Q: The target is a YaiI/YqxD family protein from Sporolactobacillaceae: MHRAQKNETVFKERRVLVDSDACPVKHEIAEMADSLGVQALFVASYLQYSERQEGNWVYVDPDREAADLYIANHVRSMDIVVTWDMGLAGLLTNREVIVITPSGYLIKDEDIPRVLYTRHIARKERAAGNRTKGPRAYTSADRERFCRVLYNLLSDKNGEGHRRESR

The starting binder is a nanobody, numbered sequentially rather than by an antibody scheme: QVQLQESGGGLVQAGGSLRLSCAASGSTSSIKEMGWYRQAPGKEREQVAGIIKSGITGYADSVKGRFTISRDNDTVYLQMNSLKPEDTAVYYCAARVIVSRNYGSYTDYWGQGTQVTVSS

A model of the two together, with the target as the first chain:
Amino acid sequence: MHRAQKNETVFKERRVLVDSDACPVKHEIAEMADSLGVQALFVASYLQYSERQEGNWVYVDPDREAADLYIANHVRSMDIVVTWDMGLAGLLTNREVIVITPSGYLIKDEDIPRVLYTRHIARKERAAGNRTKGPRAYTSADRERFCRVLYNLLSDKNGEGHRRESR
Amino acid sequence: QVQLQESGGGLVQAGGSLRLSCAASGSTSSIKEMGWYRQAPGKEREQVAGIIKSGITGYADSVKGRFTISRDNDTVYLQMNSLKPEDTAVYYCAARVIVSRNYGSYTDYWGQGTQVTVSS
């Protein structure tokens, strides 16, 4: 055991940025971030403002793209972005960030062309008046999977390992 | 200050099971997370499982589906099923106390470690 210091250890600089619109797991994110010592930033429109806000919230104009632009302009390497928005996921390509949906699925850079193509095809079908599949209901299994995946991303699993030793 | 007492390690054949236990004592109300780490010879220490106060759990990919972490008061357990030779390591219990949210710092307390050896 190379540690045994009772002194402070500084966290890794990984953060969680949350596209808060329609995010059903904000409480779970805040709780994991609190318990694991990770900064979480919740991006929301002023229409979602609440006096009882916990954690770090950023409010943007209600324009739908304002939250996406804020996130895209403020991510850092190794950040985790929680969003349903595959357009935002596409904007984050090659930024060395991790994108996870509130249902617990990781969107890797290699998945982006397929994801954007699927989105493009769905847009074309709707423009032609054709029906496309809507989103499924959010389930307890979705929540559990999200929590499991996010927890693993925020912790030292997979040998990245050594925390910075306190000086 | 937190003290951790581990038990349950040993030698087992591949495919077998072991259950590790870790009892925390001292200033346990300040603990935000408990978990298990392991270190095999020549490798870096890795976290294999963790549990936070609310009961949310997490697992390394290498043990997902085979290991289950659970908590009963100040005692944390790791049920290890379907053990493989690559699971051979010293297993350490850890407890994390957050020191400063704003500065981004924490302190970990560690057990002495317990050897798990999985033979072919």

Where do they meet?

A: The binder's CDR1 and CDR2 lie against target helices bearing M32, S35, L36 and Y151, while CDR3 runs along the target strand around T9 and F11. All structures and outcomes here are computed, not measured. Each trial mutates the template, meaning the best design so far.

Q: In CDR2, G50 only grazes the target's Y151 and K157. What does G50->L do?

A: It is predicted to be severely damaging. No reliable pose emerges, perhaps because leucine needs more room than this spot offers.

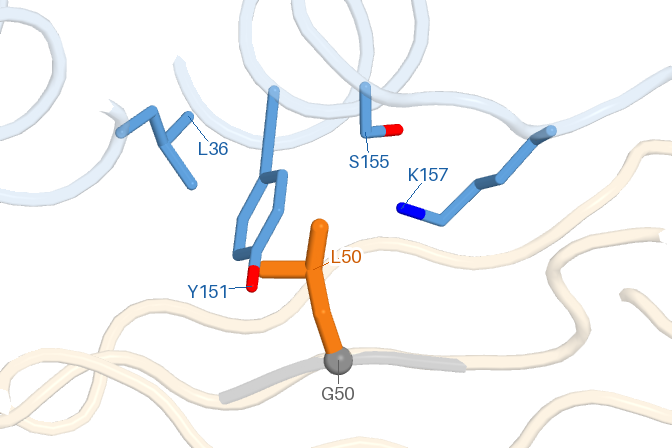
G50->L overlaid on the earlier pose near target L36, Y151 and K157, with the old side chain gray, the new one orange and target residues blue. In every panel, a dashed line is a polar contact in that particular model; only those that persist from model to model count as bonds in the text.

Q: R96 in CDR3 sits near the target's R163, a like charge. What about R96->E?

A: It ranks far worse, and the complex cannot be modelled with confidence. Opposite charges look attractive, but arginine may supply something that matters more, such as reach.

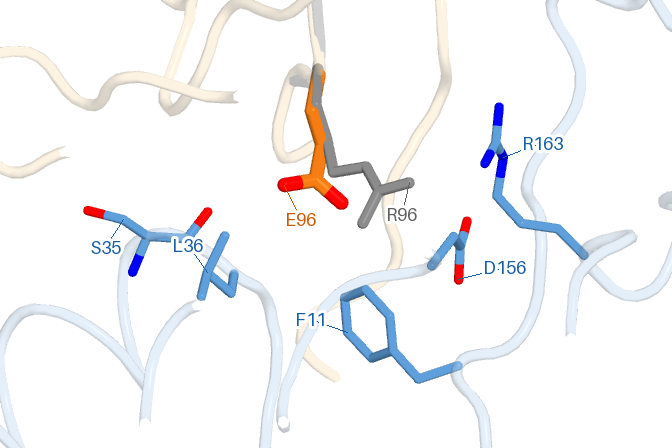
R96->E overlaid on the earlier pose near target F11, D156 and R163.

Q: G104 in CDR3 pairs backbone to backbone with target F11. How does G104->A fare?

A: It underperforms in silico. Alanine rests against target K12, and the binder's Y106 loses its backbone bond to T9. Glycine's flexibility probably helps the loop follow the strand.

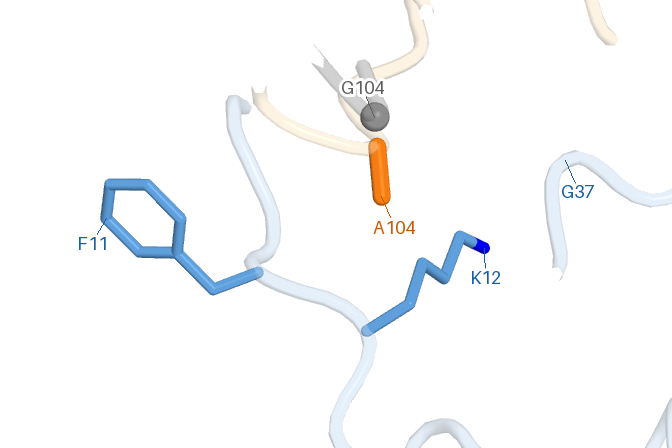
G104->A beside target F11, K12 and G37.

Q: Its neighbour S105 touches and hydrogen-bonds to target E8. And S105->I?

A: That ranks worse. Isoleucine leans on target F11, binder G104 now pairs with K12, and the Y106 bond to T9 disappears. Binder D108 also ends up near the like-charged E8, so the loop seems to slip into a less comfortable alignment.

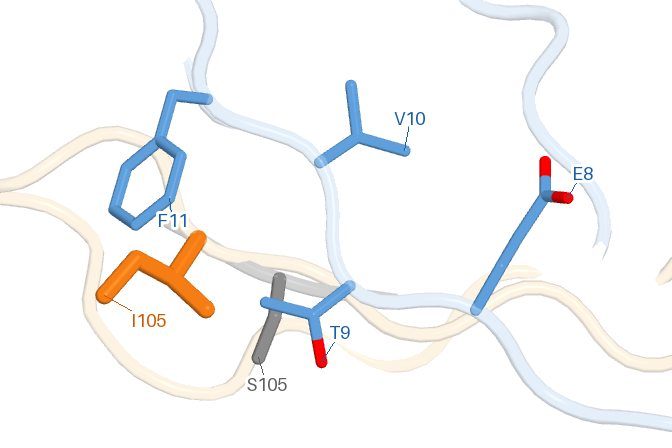
S105->I along target E8, T9, V10 and F11.

Q: Y59 in CDR2 hydrogen-bonds through its backbone to target N152. What happens with Y59->D?

A: It outperforms the template in silico and replaces it. The backbone bond survives, and binder I56 gains contact with target E28. An acid may suit the nearby R148 and K157, though no salt bridge appears at this stage.

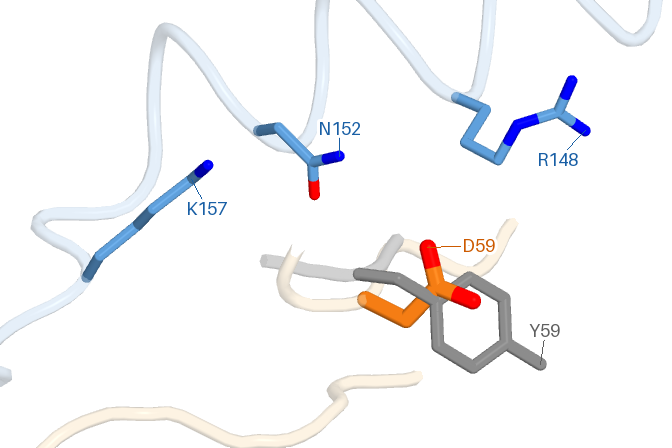
Y59->D near target R148, N152 and K157.

Q: Y106 in CDR3 lies against target T9 and F11, with a backbone bond to T9. What does Y106->F give?

A: It is predicted to be advantageous and is carried forward. The backbone bond stays, while the binder's framework Y37 gains hydrogen bonds to target H162 and the D156 backbone. The hydroxyl seems dispensable, but the contacts do not show why removing it helps.

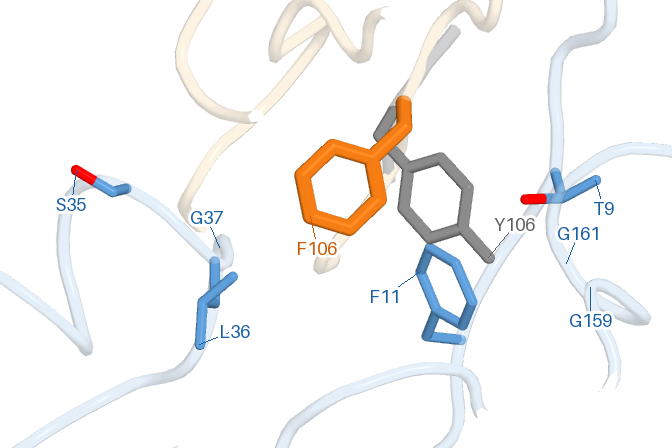
Y106->F among target T9, F11, L36 and G37.

Q: In this template, R96 forms a salt bridge with target D156 and hydrogen-bonds to H162. How about R96->S?

A: It ranks far worse. Serine holds no lasting contact, and binder Y37 loses its bonds to the same residues. A short side chain probably cannot span the gap.

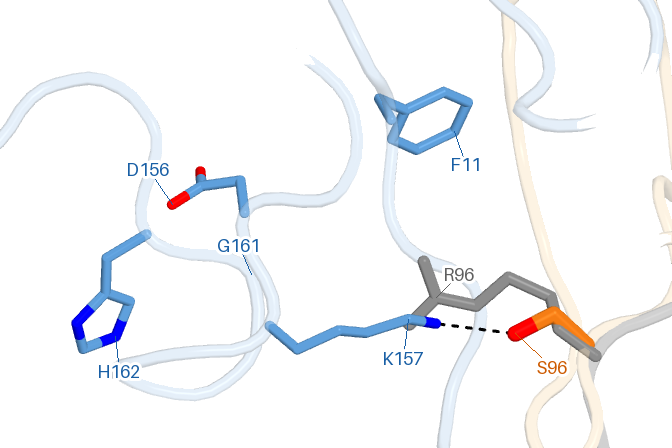
R96->S near target F11, D156 and H162.

Q: T57 in CDR2 just brushes target R148 and Y151. What follows from T57->S?

A: It is predicted to be tolerated, ranking about level, so the template stays. Serine is equally peripheral, and although binder Y37 lets go of target H162, the threonine methyl appears to matter little.

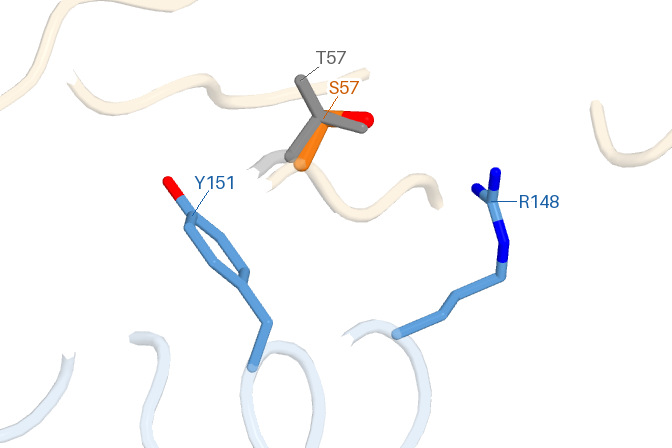
T57->S beside target R148 and Y151.

Q: I52 in CDR2 nestles among target E31, M32, S35, L36 and Y151. And I52->D?

A: It underperforms badly in silico, with no dependable pose. The likely cause is a charge forced into a largely hydrophobic patch, next to the acidic E31.

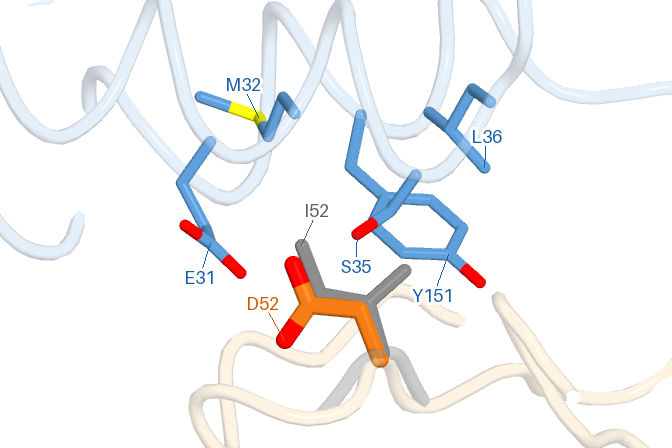
I52->D overlaid on the earlier pose among target E31, M32, S35, L36 and Y151.

Q: D108 in CDR3 pairs with the backbone of target N7 and hydrogen-bonds to H162. What does D108->R do?

A: It ranks better and becomes the template. The pose shifts, and arginine pairs with the backbone of target E8 and forms salt bridges with E8 and E160, despite R163 nearby. Binder Y37 loses its bonds, but binder D61 gains a salt bridge to target R148, and R45 a backbone hydrogen bond with K157. Matching the acidic pair plausibly helps, though the wider rearrangement may contribute.

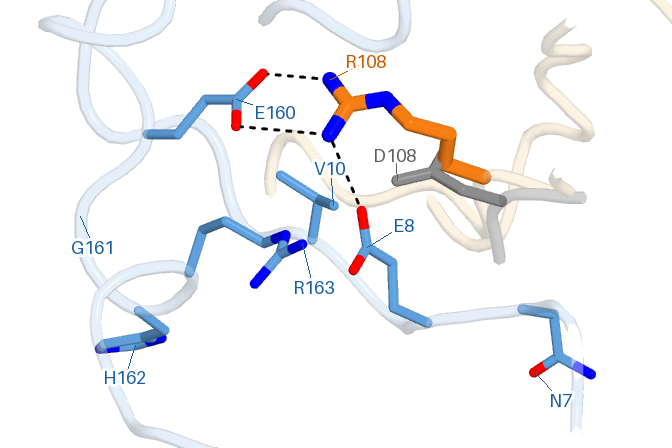
D108->R among target N7, E8, E160, H162 and R163.

Q: Next door, T107 rests on target N7. How does T107->Y do?

A: It is predicted to be damaging. Tyrosine contacts target K6 instead, the pose moves, and binder D59 and D61 lose bonds to R148. The bulky ring may unsettle the arrangement that came with R108.

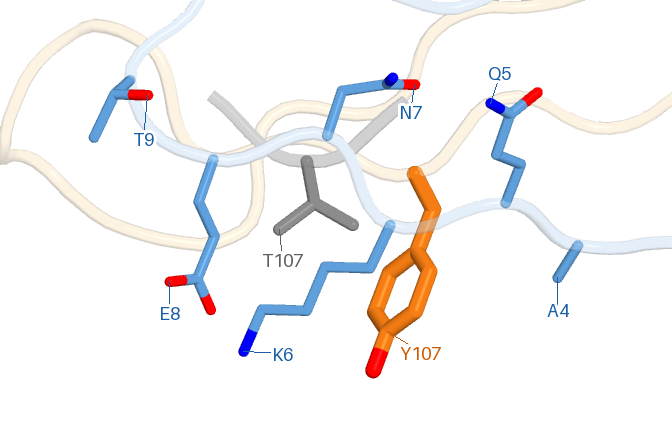
T107->Y near target K6, N7 and E8.

Q: E33 in CDR1 touches target L36 and Y151 and hydrogen-bonds to the latter. What about E33->P?

A: It ranks far worse. Proline keeps only the L36 contact, and binder I52 also comes away from Y151. Losing the hydrogen bond while constraining the backbone probably loosens the hold on that tyrosine.

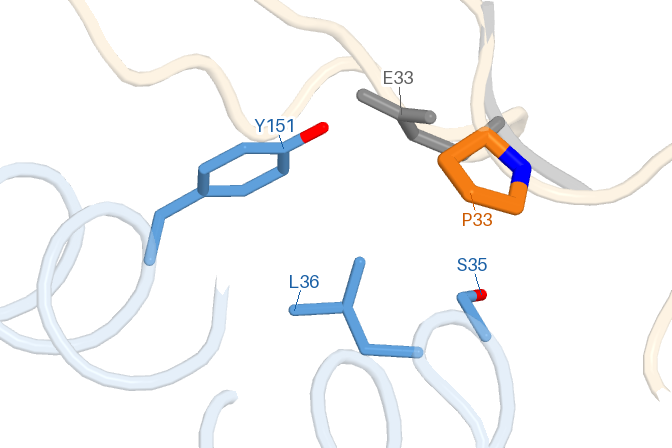
E33->P beside target S35, L36 and Y151.

Q: R96 now lies against target L36 and S155, hydrogen-bonding to the L36 backbone. And R96->P?

A: It underperforms in silico. Proline has no stable target contact, and binder R108 loses its salt bridge with E160. Together with glutamate and serine, this suggests that arginine's long, hydrogen-donating side chain is useful in more than one pose.

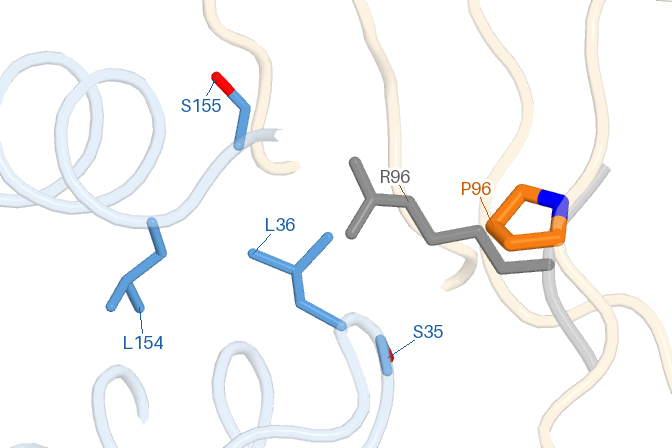
R96->P near target S35, L36 and S155.

Q: G50 still makes only faint contact with target Y151. What comes of G50->N?

A: It is predicted to be strongly damaging. Asparagine presses on Y151, while binder I51 loses its backbone bond to that residue. Since both polar and hydrophobic replacements fare badly, crowding is the likeliest explanation.

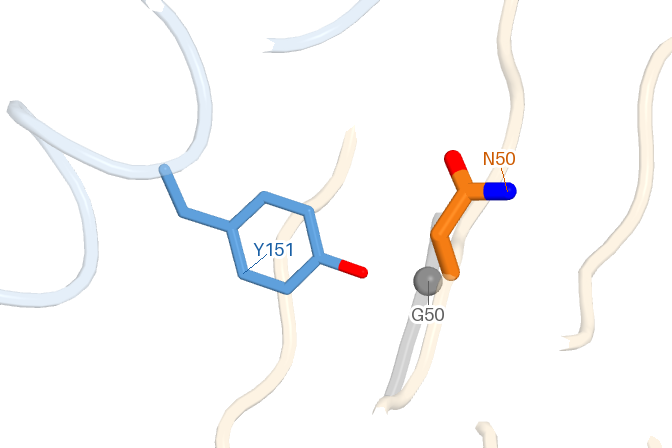
G50->N beside target Y151.

Q: G58 in CDR2 skims target Y151 and N152. How does G58->D fare?

A: It ranks worse. Aspartate touches both and hydrogen-bonds to target N152 and S155, but binder I52 and S54 lose contacts with E31. The added bonds seem to come at the cost of CDR2's fit elsewhere.

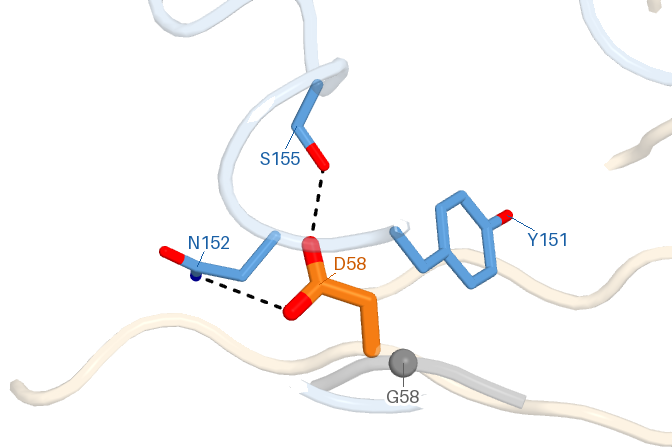
G58->D among target Y151, N152 and S155.

Q: Which design comes out on top?

A: The one carrying Y59->D + Y106->F + D108->R, which ranks far better than the start and has a confidently predicted interface: QVQLQESGGGLVQAGGSLRLSCAASGSTSSIKEMGWYRQAPGKEREQVAGIIKSGITGDADSVKGRFTISRDNDTVYLQMNSLKPEDTAVYYCAARVIVSRNYGSFTRYWGQGTQVTVSS

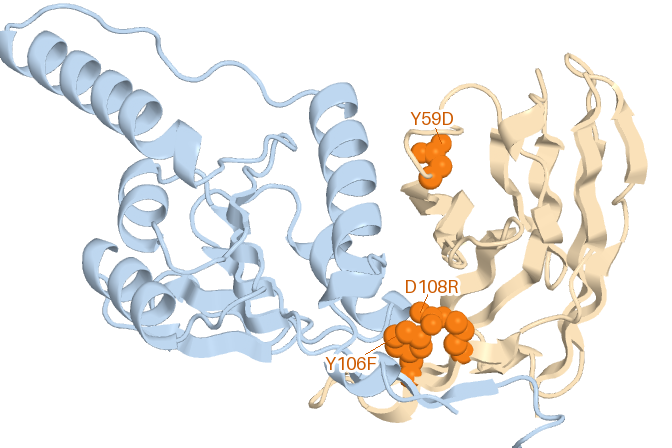
The final complex, with the target pale blue, the binder pale orange and the side chains that differ from the start as orange spheres.

Q: So what does this target want from a binder?

A: On the helices, the predictions favor hydrophobic I52 against target M32 and Y151, E33 hydrogen-bonding to Y151, and the long R96 reaching L36. Glycine is preferred at binder positions 50 and 58. An acid suits position 59, which in the final model joins D61 in salt bridges to target R148. Binder K32 and R101 pair with target D34, though neither is tested.

Along the target strand, the predictions favor backbone pairing by CDR3, with flexible G104, small polar S105 and T107, phenylalanine at 106, and arginine at 108 facing target E8 and E160. They argue against charge at binder position 52, proline at 33, replacing R96, and added bulk where CDR2 hugs Y151 or CDR3 follows the strand, even when it brings new contacts.